# Side-chain changes in a minibinder against ATP synthase subunit delta

The target was the mitochondrial ATP synthase F(1) complex subunit delta from Bos taurus.

Target sequence: AEAAAAQAPAAGPGQMSFTFASPTQVFFNSANVRQVDVPTQTGAFGILAAHVPTLQVLRPGLVVVHAEDGTTSKYFVSSGSVTVNADSSVQLLAEEAVTLDMLDLGAAKANLEKAQSELLGAADEATRAEIQIRIEANEALVKALE

Starting binder sequence: GIERLVEKLRKYVEDNGPYKMAKKAIKVMKKVADKYLPGNPPIKDIVLNQLKMADPNSLDVVFHLARILGRYAGEDALEELVKEVRN

The two are predicted to dock like this:
């Protein structure tokens, strides 16, 4: 039983072992993939095999998983962190994540407009910072779905 | 909720020697993660690895990991974290 999970060992040349989860589901568990694109402060960042070890906190945006067979899977994450390890394993834990096809462009636009309106009325620095995060998330979501 | 508990942790860490308290927070988070997170799927091992790589000088990373712990292990875990760091 445990052998099946243990049979996804460290990735071979040109690939990496990828795990991606949210609190409610596991999207990938030690799956061999070619590339993972993650949303960072400086934009989309492609993770390939032999990347130097790192830990990064993610910005709201798309995670794109490029499988060995050429297929891609797209997910929207609100926030998360990604670890790239020396053995070419990659682990991503999102605070919230959904497949892109489960999202509603109309709802995203409405949420963006609501957050922008709330910002106009907020004076407290912490409240303004929280609203700006929601604006950033919904802007990224609208861009992903258009 | 989780946001309130993380803010409580943030204020304590910042007020009581940020580097020293961030190091303590990382140590406590490792204990809490081991206690509360499942080994299958391997959430526990992933969180422990991220905590191993965390730089106590990067407070935003430390507080992000606290939030991750709360989301995956629940408020009880985060309450224990805050209590133990302040202890």

All structures and effects on binding were computational predictions rather than measurements.

## D60E and Y72F

Changing D to E at position 60 and Y to F at position 72 made no appreciable difference to predicted binding. The longer E60 gained a salt bridge with target R59. F72 lost the tyrosine's hydrogen bonds to the target backbone at A21 and A94, but still lay against S22, P23 and L93. The starting design remained the baseline.

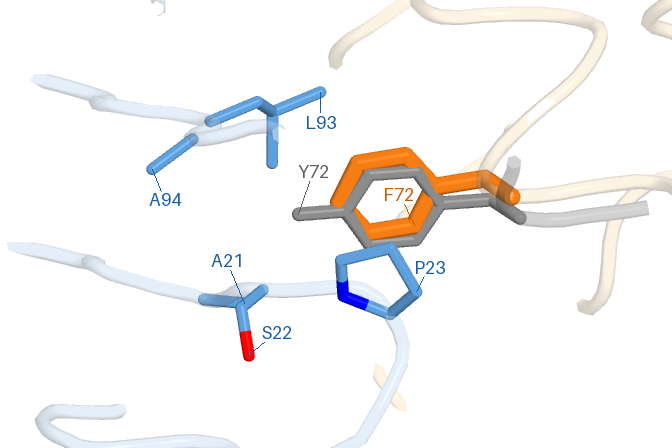
Y to F at position 72, with the old side chain gray, the new one orange, and target A21, S22, P23, L93 and A94 blue. Each close-up shows one of several predicted models, with close polar atoms joined by dashes; the text counts only contacts that most of the models share.

## P42N, V61F and Y72A

With P to N at position 42, V to F at position 61 and Y to A at position 72, predicted binding moved sharply downward. Of the tyrosine's target partners, alanine kept only P23. N42 gained a hydrogen bond to target N29 and F61 reached target L55 and S81, so the missing ring was the likeliest cause, although it was not tested alone.

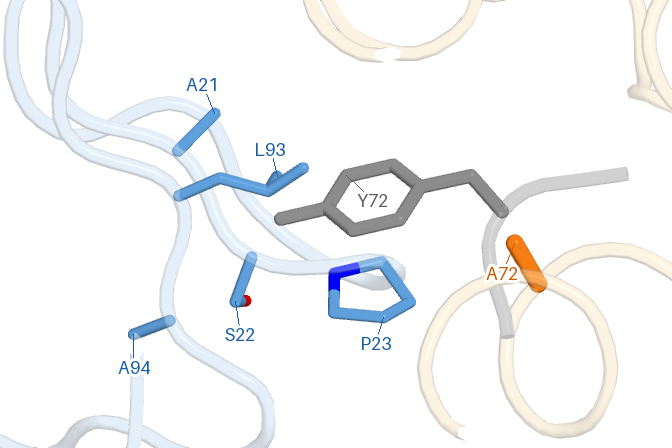
Y to A at position 72, beside target A21, S22, P23, L93 and A94.

## H64S, R67N and R71I

Modelled binding went down with H to S at position 64, R to N at position 67 and R to I at position 71. S64 lost the histidine's contacts with target G80 and S81. At target E95, N67 offered a hydrogen bond in place of a salt bridge, while I71 retained packing. Removing both positive charges beside this acidic residue plausibly contributed.

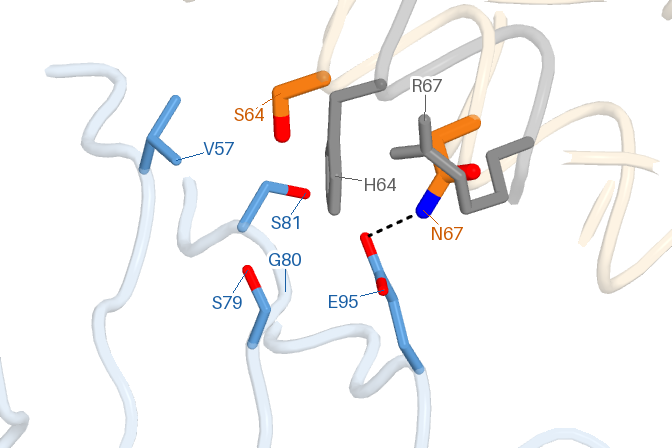
H to S at position 64 and R to N at position 67, with target V57, G80, S81 and E95.

## I46M, Q50T and R71Y

All told, the candidate with I to M at position 46, Q to T at position 50 and R to Y at position 71 was predicted to bind much like the baseline. M46 preserved packing against target T19, Q91 and L93 and added A21, whereas the shorter T50 lost hydrogen bonds to target S81 and T83. Y71 hydrogen-bonded to target E95, which lost its salt bridge with binder R67. Gains and losses may have cancelled.

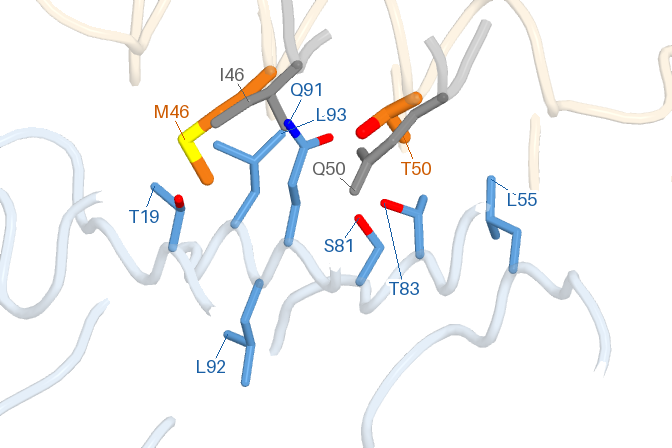
I to M at position 46 and Q to T at position 50, with target T19, S81, T83, Q91 and L93.

## V61Q and Y72F

For V to Q at position 61 and Y to F at position 72, the prediction was essentially no difference. Glutamine rested on target V57 as valine had. F72 again covered target S22, P23 and L93, suggesting that the ring mattered more than its hydroxyl.

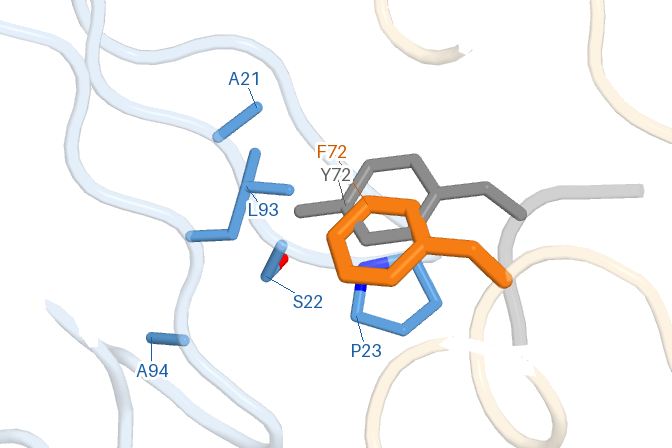
Y to F at position 72, near target S22, P23 and L93.

## P41M, H64N and Y72S

Changing P to M at position 41, H to N at position 64 and Y to S at position 72 sent computed binding steeply downward. M41 lost contact with target V26, and N64 kept a backbone hydrogen bond to target G80 but packed less extensively. S72 only grazed target P23. As with alanine, a small residue at position 72 probably left this patch poorly covered.

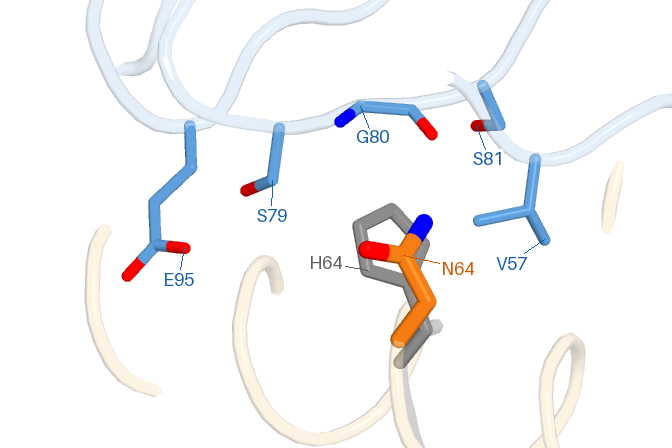
H to N at position 64, with target V57, G80 and S81.

## D60E and I68L

Predicted binding went up slightly with D to E at position 60 and I to L at position 68. Packing at position 68 shifted from target E95 to L93, arguably a better partner for a hydrophobic side chain. E60 merely brushed target V57, and binder H64 lost its hydrogen bond to target G80. This candidate became the baseline.

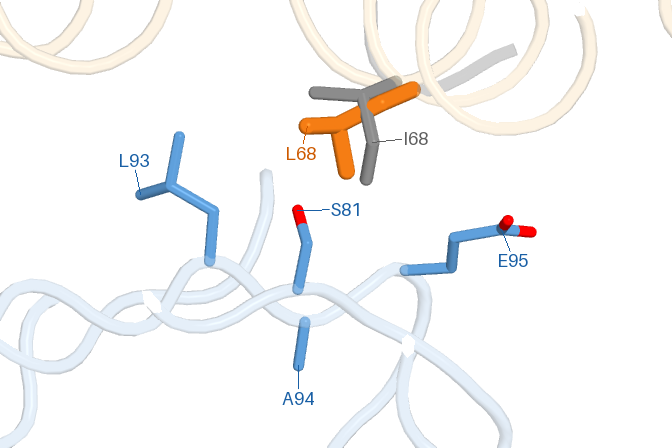
I to L at position 68, among target S81, L93, A94 and E95.

## V47F, E60W and H64Q

Overall, the candidate with V to F at position 47, E to W at position 60 and H to Q at position 64 was expected to bind about as well as the baseline. The larger F47 and W60 reached target L93 and V57, respectively. Perhaps offsetting this, Q64 gave up target G80 and S81, and binder L68 lost its contact with target L93.

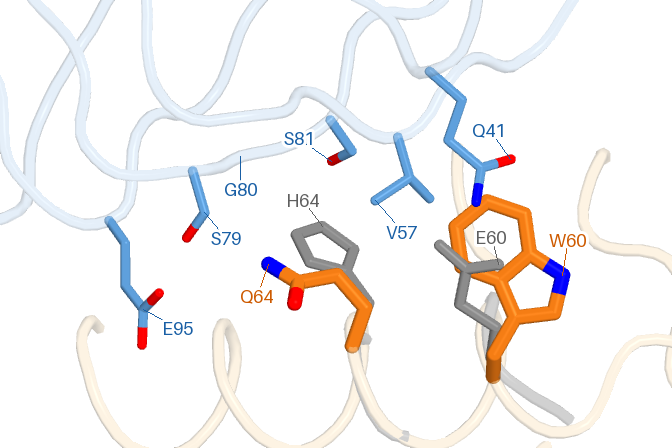
H to Q at position 64 and E to W at position 60, with target V57, G80 and S81.

## I46N, N49H and R71F

For I to N at position 46, N to H at position 49 and R to F at position 71, the prediction was worse binding. The polar N46 lost packing against target T19 and Q91, and F71 could not retain the baseline's salt bridge with target E95. Either loss may have outweighed the new contacts of H49 with target T83 and Q91.

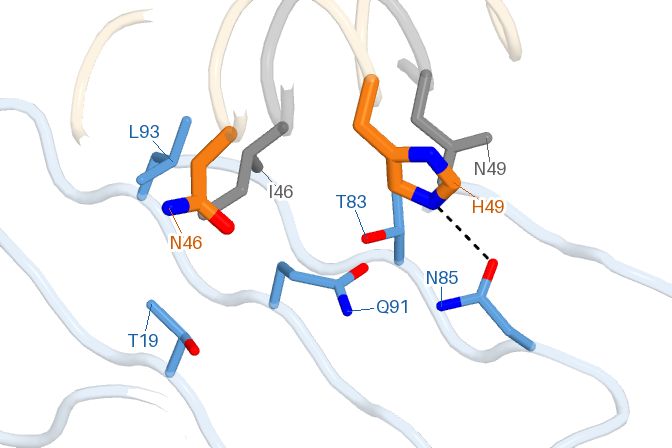
N to H at position 49 and I to N at position 46, with target T19, T83, N85, Q91 and L93.

## P42L, M53R and Y72F

With P to L at position 42, M to R at position 53 and Y to F at position 72, modelled binding moved in neither direction. L42 settled against target T19 and V26, and F72 kept most ring contacts. R53 exchanged packing on target P53, T54 and L55 for hydrogen bonds to N85 and the V84 backbone, possibly an even trade.

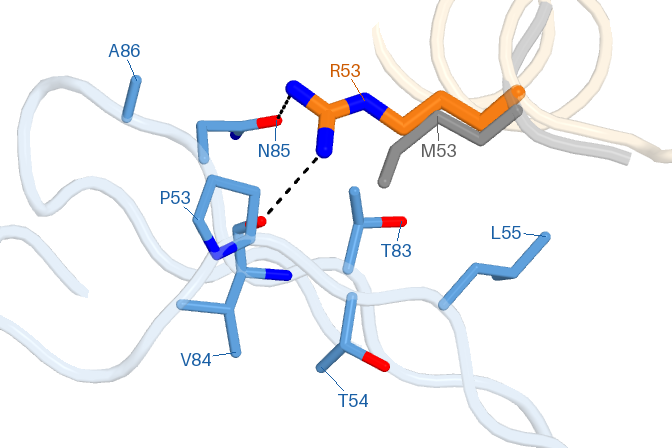
M to R at position 53, with target P53, T54, L55, V84 and N85.

## E3T and Y72F

Computed binding stayed about level with E to T at position 3 and Y to F at position 72. Unlike the glutamate, T3 engaged target A126, A129 and E130, and binder R4 formed a salt bridge with target D124. Lost hydrogen bonds from binder positions 50, 64 and 72 may have balanced these gains.

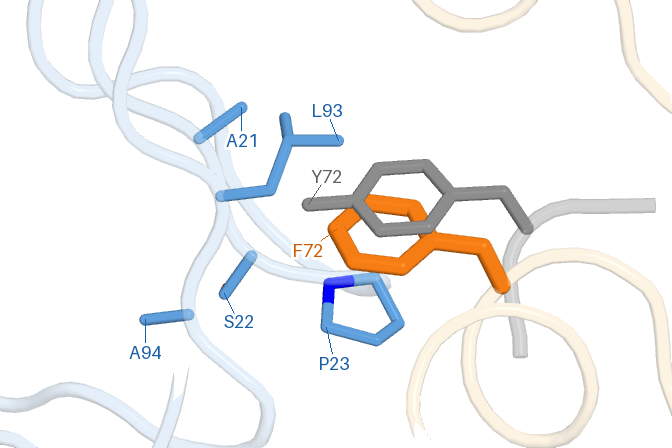
Y to F at position 72, alongside target A21, P23, L93 and A94.

## P41L, E60M and L65Q

On balance, the candidate with P to L at position 41, E to M at position 60 and L to Q at position 65 was predicted to bind no differently. L41 left target V26, while M60 packed against target V57. Q65 gained a hydrogen bond to target S81 as binder Q50 lost one, suggesting that contacts were simply redistributed.

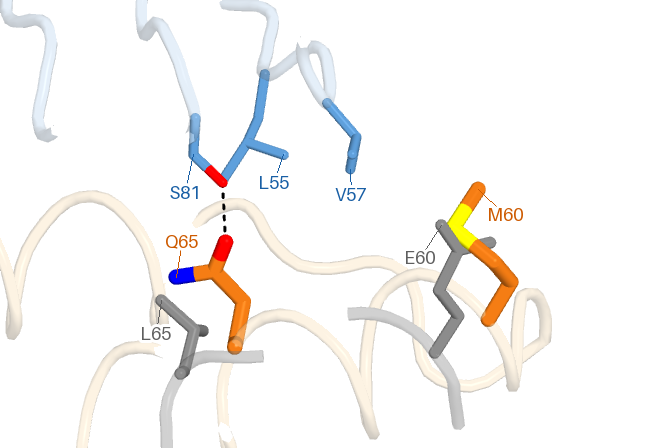
L to Q at position 65 and E to M at position 60, with target L55, V57 and S81.

## E3T, V47M and H64T

For E to T at position 3, V to M at position 47 and H to T at position 64, the prediction was better binding. T3 packed against target A129 and hydrogen-bonded to E130, which would tend to repel a glutamate. Binder R4 and E7 also met that target helix. M47 scarcely reached target L93, and T64 retained only target V57. Because T3 had also appeared in a neutral candidate, its contacts did not fully explain the gain. All three changes entered the baseline.

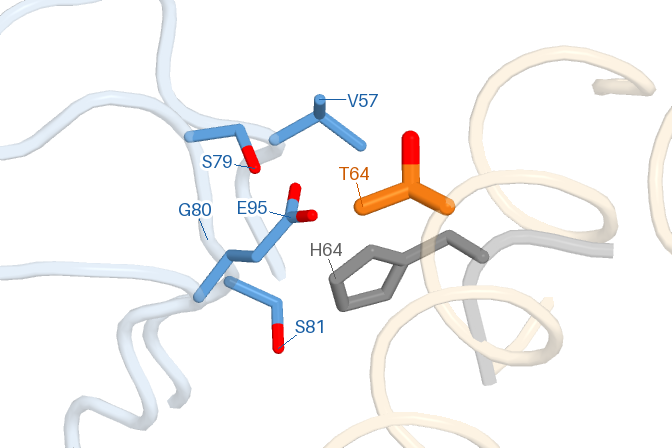
H to T at position 64, with target V57, G80 and S81.

## E7I, V61Q and Y72F

Changing E to I at position 7, V to Q at position 61 and Y to F at position 72 moved predicted binding upward. Position 7 shifted from target A129 to E125 and A126, and binder K11 gained a salt bridge with E125. Q61 and F72 largely preserved existing packing. That pair had been neutral on the starting design, which pointed to I7, perhaps through removal of a negative charge near an acidic surface. These changes were kept.

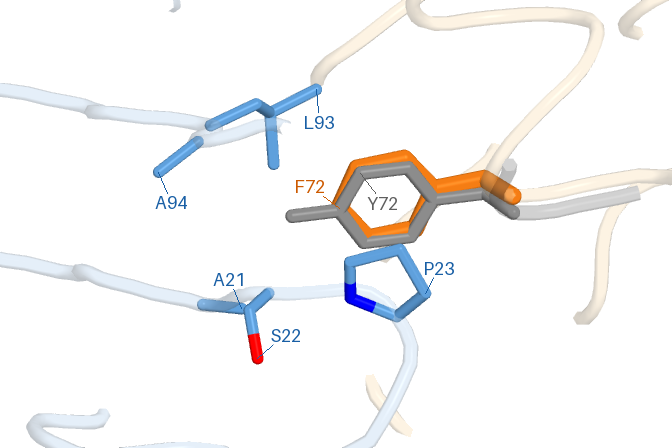
Y to F at position 72, against target A21, S22, P23 and L93.

## The resulting design and the target's preferences

This last candidate was the best overall, with a confidently modelled interface and far better predicted binding than the start. It carried T3, I7, M47, E60, Q61, T64, L68 and F72.

Final binder sequence: GITRLVIKLRKYVEDNGPYKMAKKAIKVMKKVADKYLPGNPPIKDIMLNQLKMADPNSLEQVFTLARLLGRFAGEDALEELVKEVRN

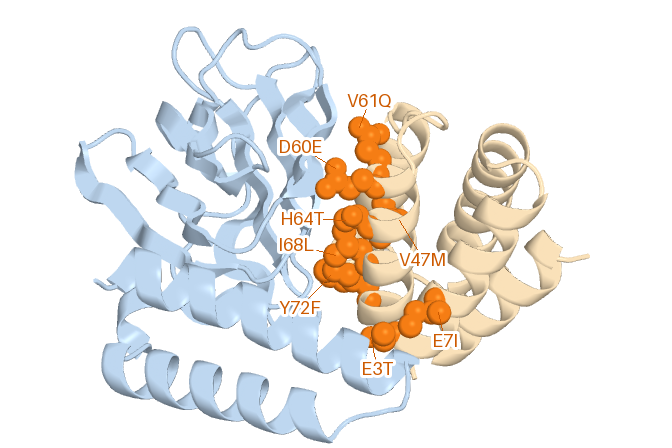
The final complex, with the target pale blue, the binder pale orange and side chains differing from the start as orange spheres.

The predictions favored an aromatic ring, F or Y, at binder position 72 against target S22, P23 and L93, supported by hydrophobic residues at 46 (I or M) and 68 (L). They also favored arginines at 67 and 71 beside target E95, although a candidate with Y71 held level. Facing the acidic target stretch from D124 to E130, the preferred combination was uncharged T3 and I7 with positive R4 and K11.

Binder N49 and Q50 supplied hydrogen bonds and M53 supplied packing, though positions 50 and 53 accepted alternatives, as did 60, 61 and 64. The predictions argued most strongly against a small residue at 72, and also against a polar residue at 46 or the loss of both arginines near target E95. Each of these preferences was inferred from changes made in combination.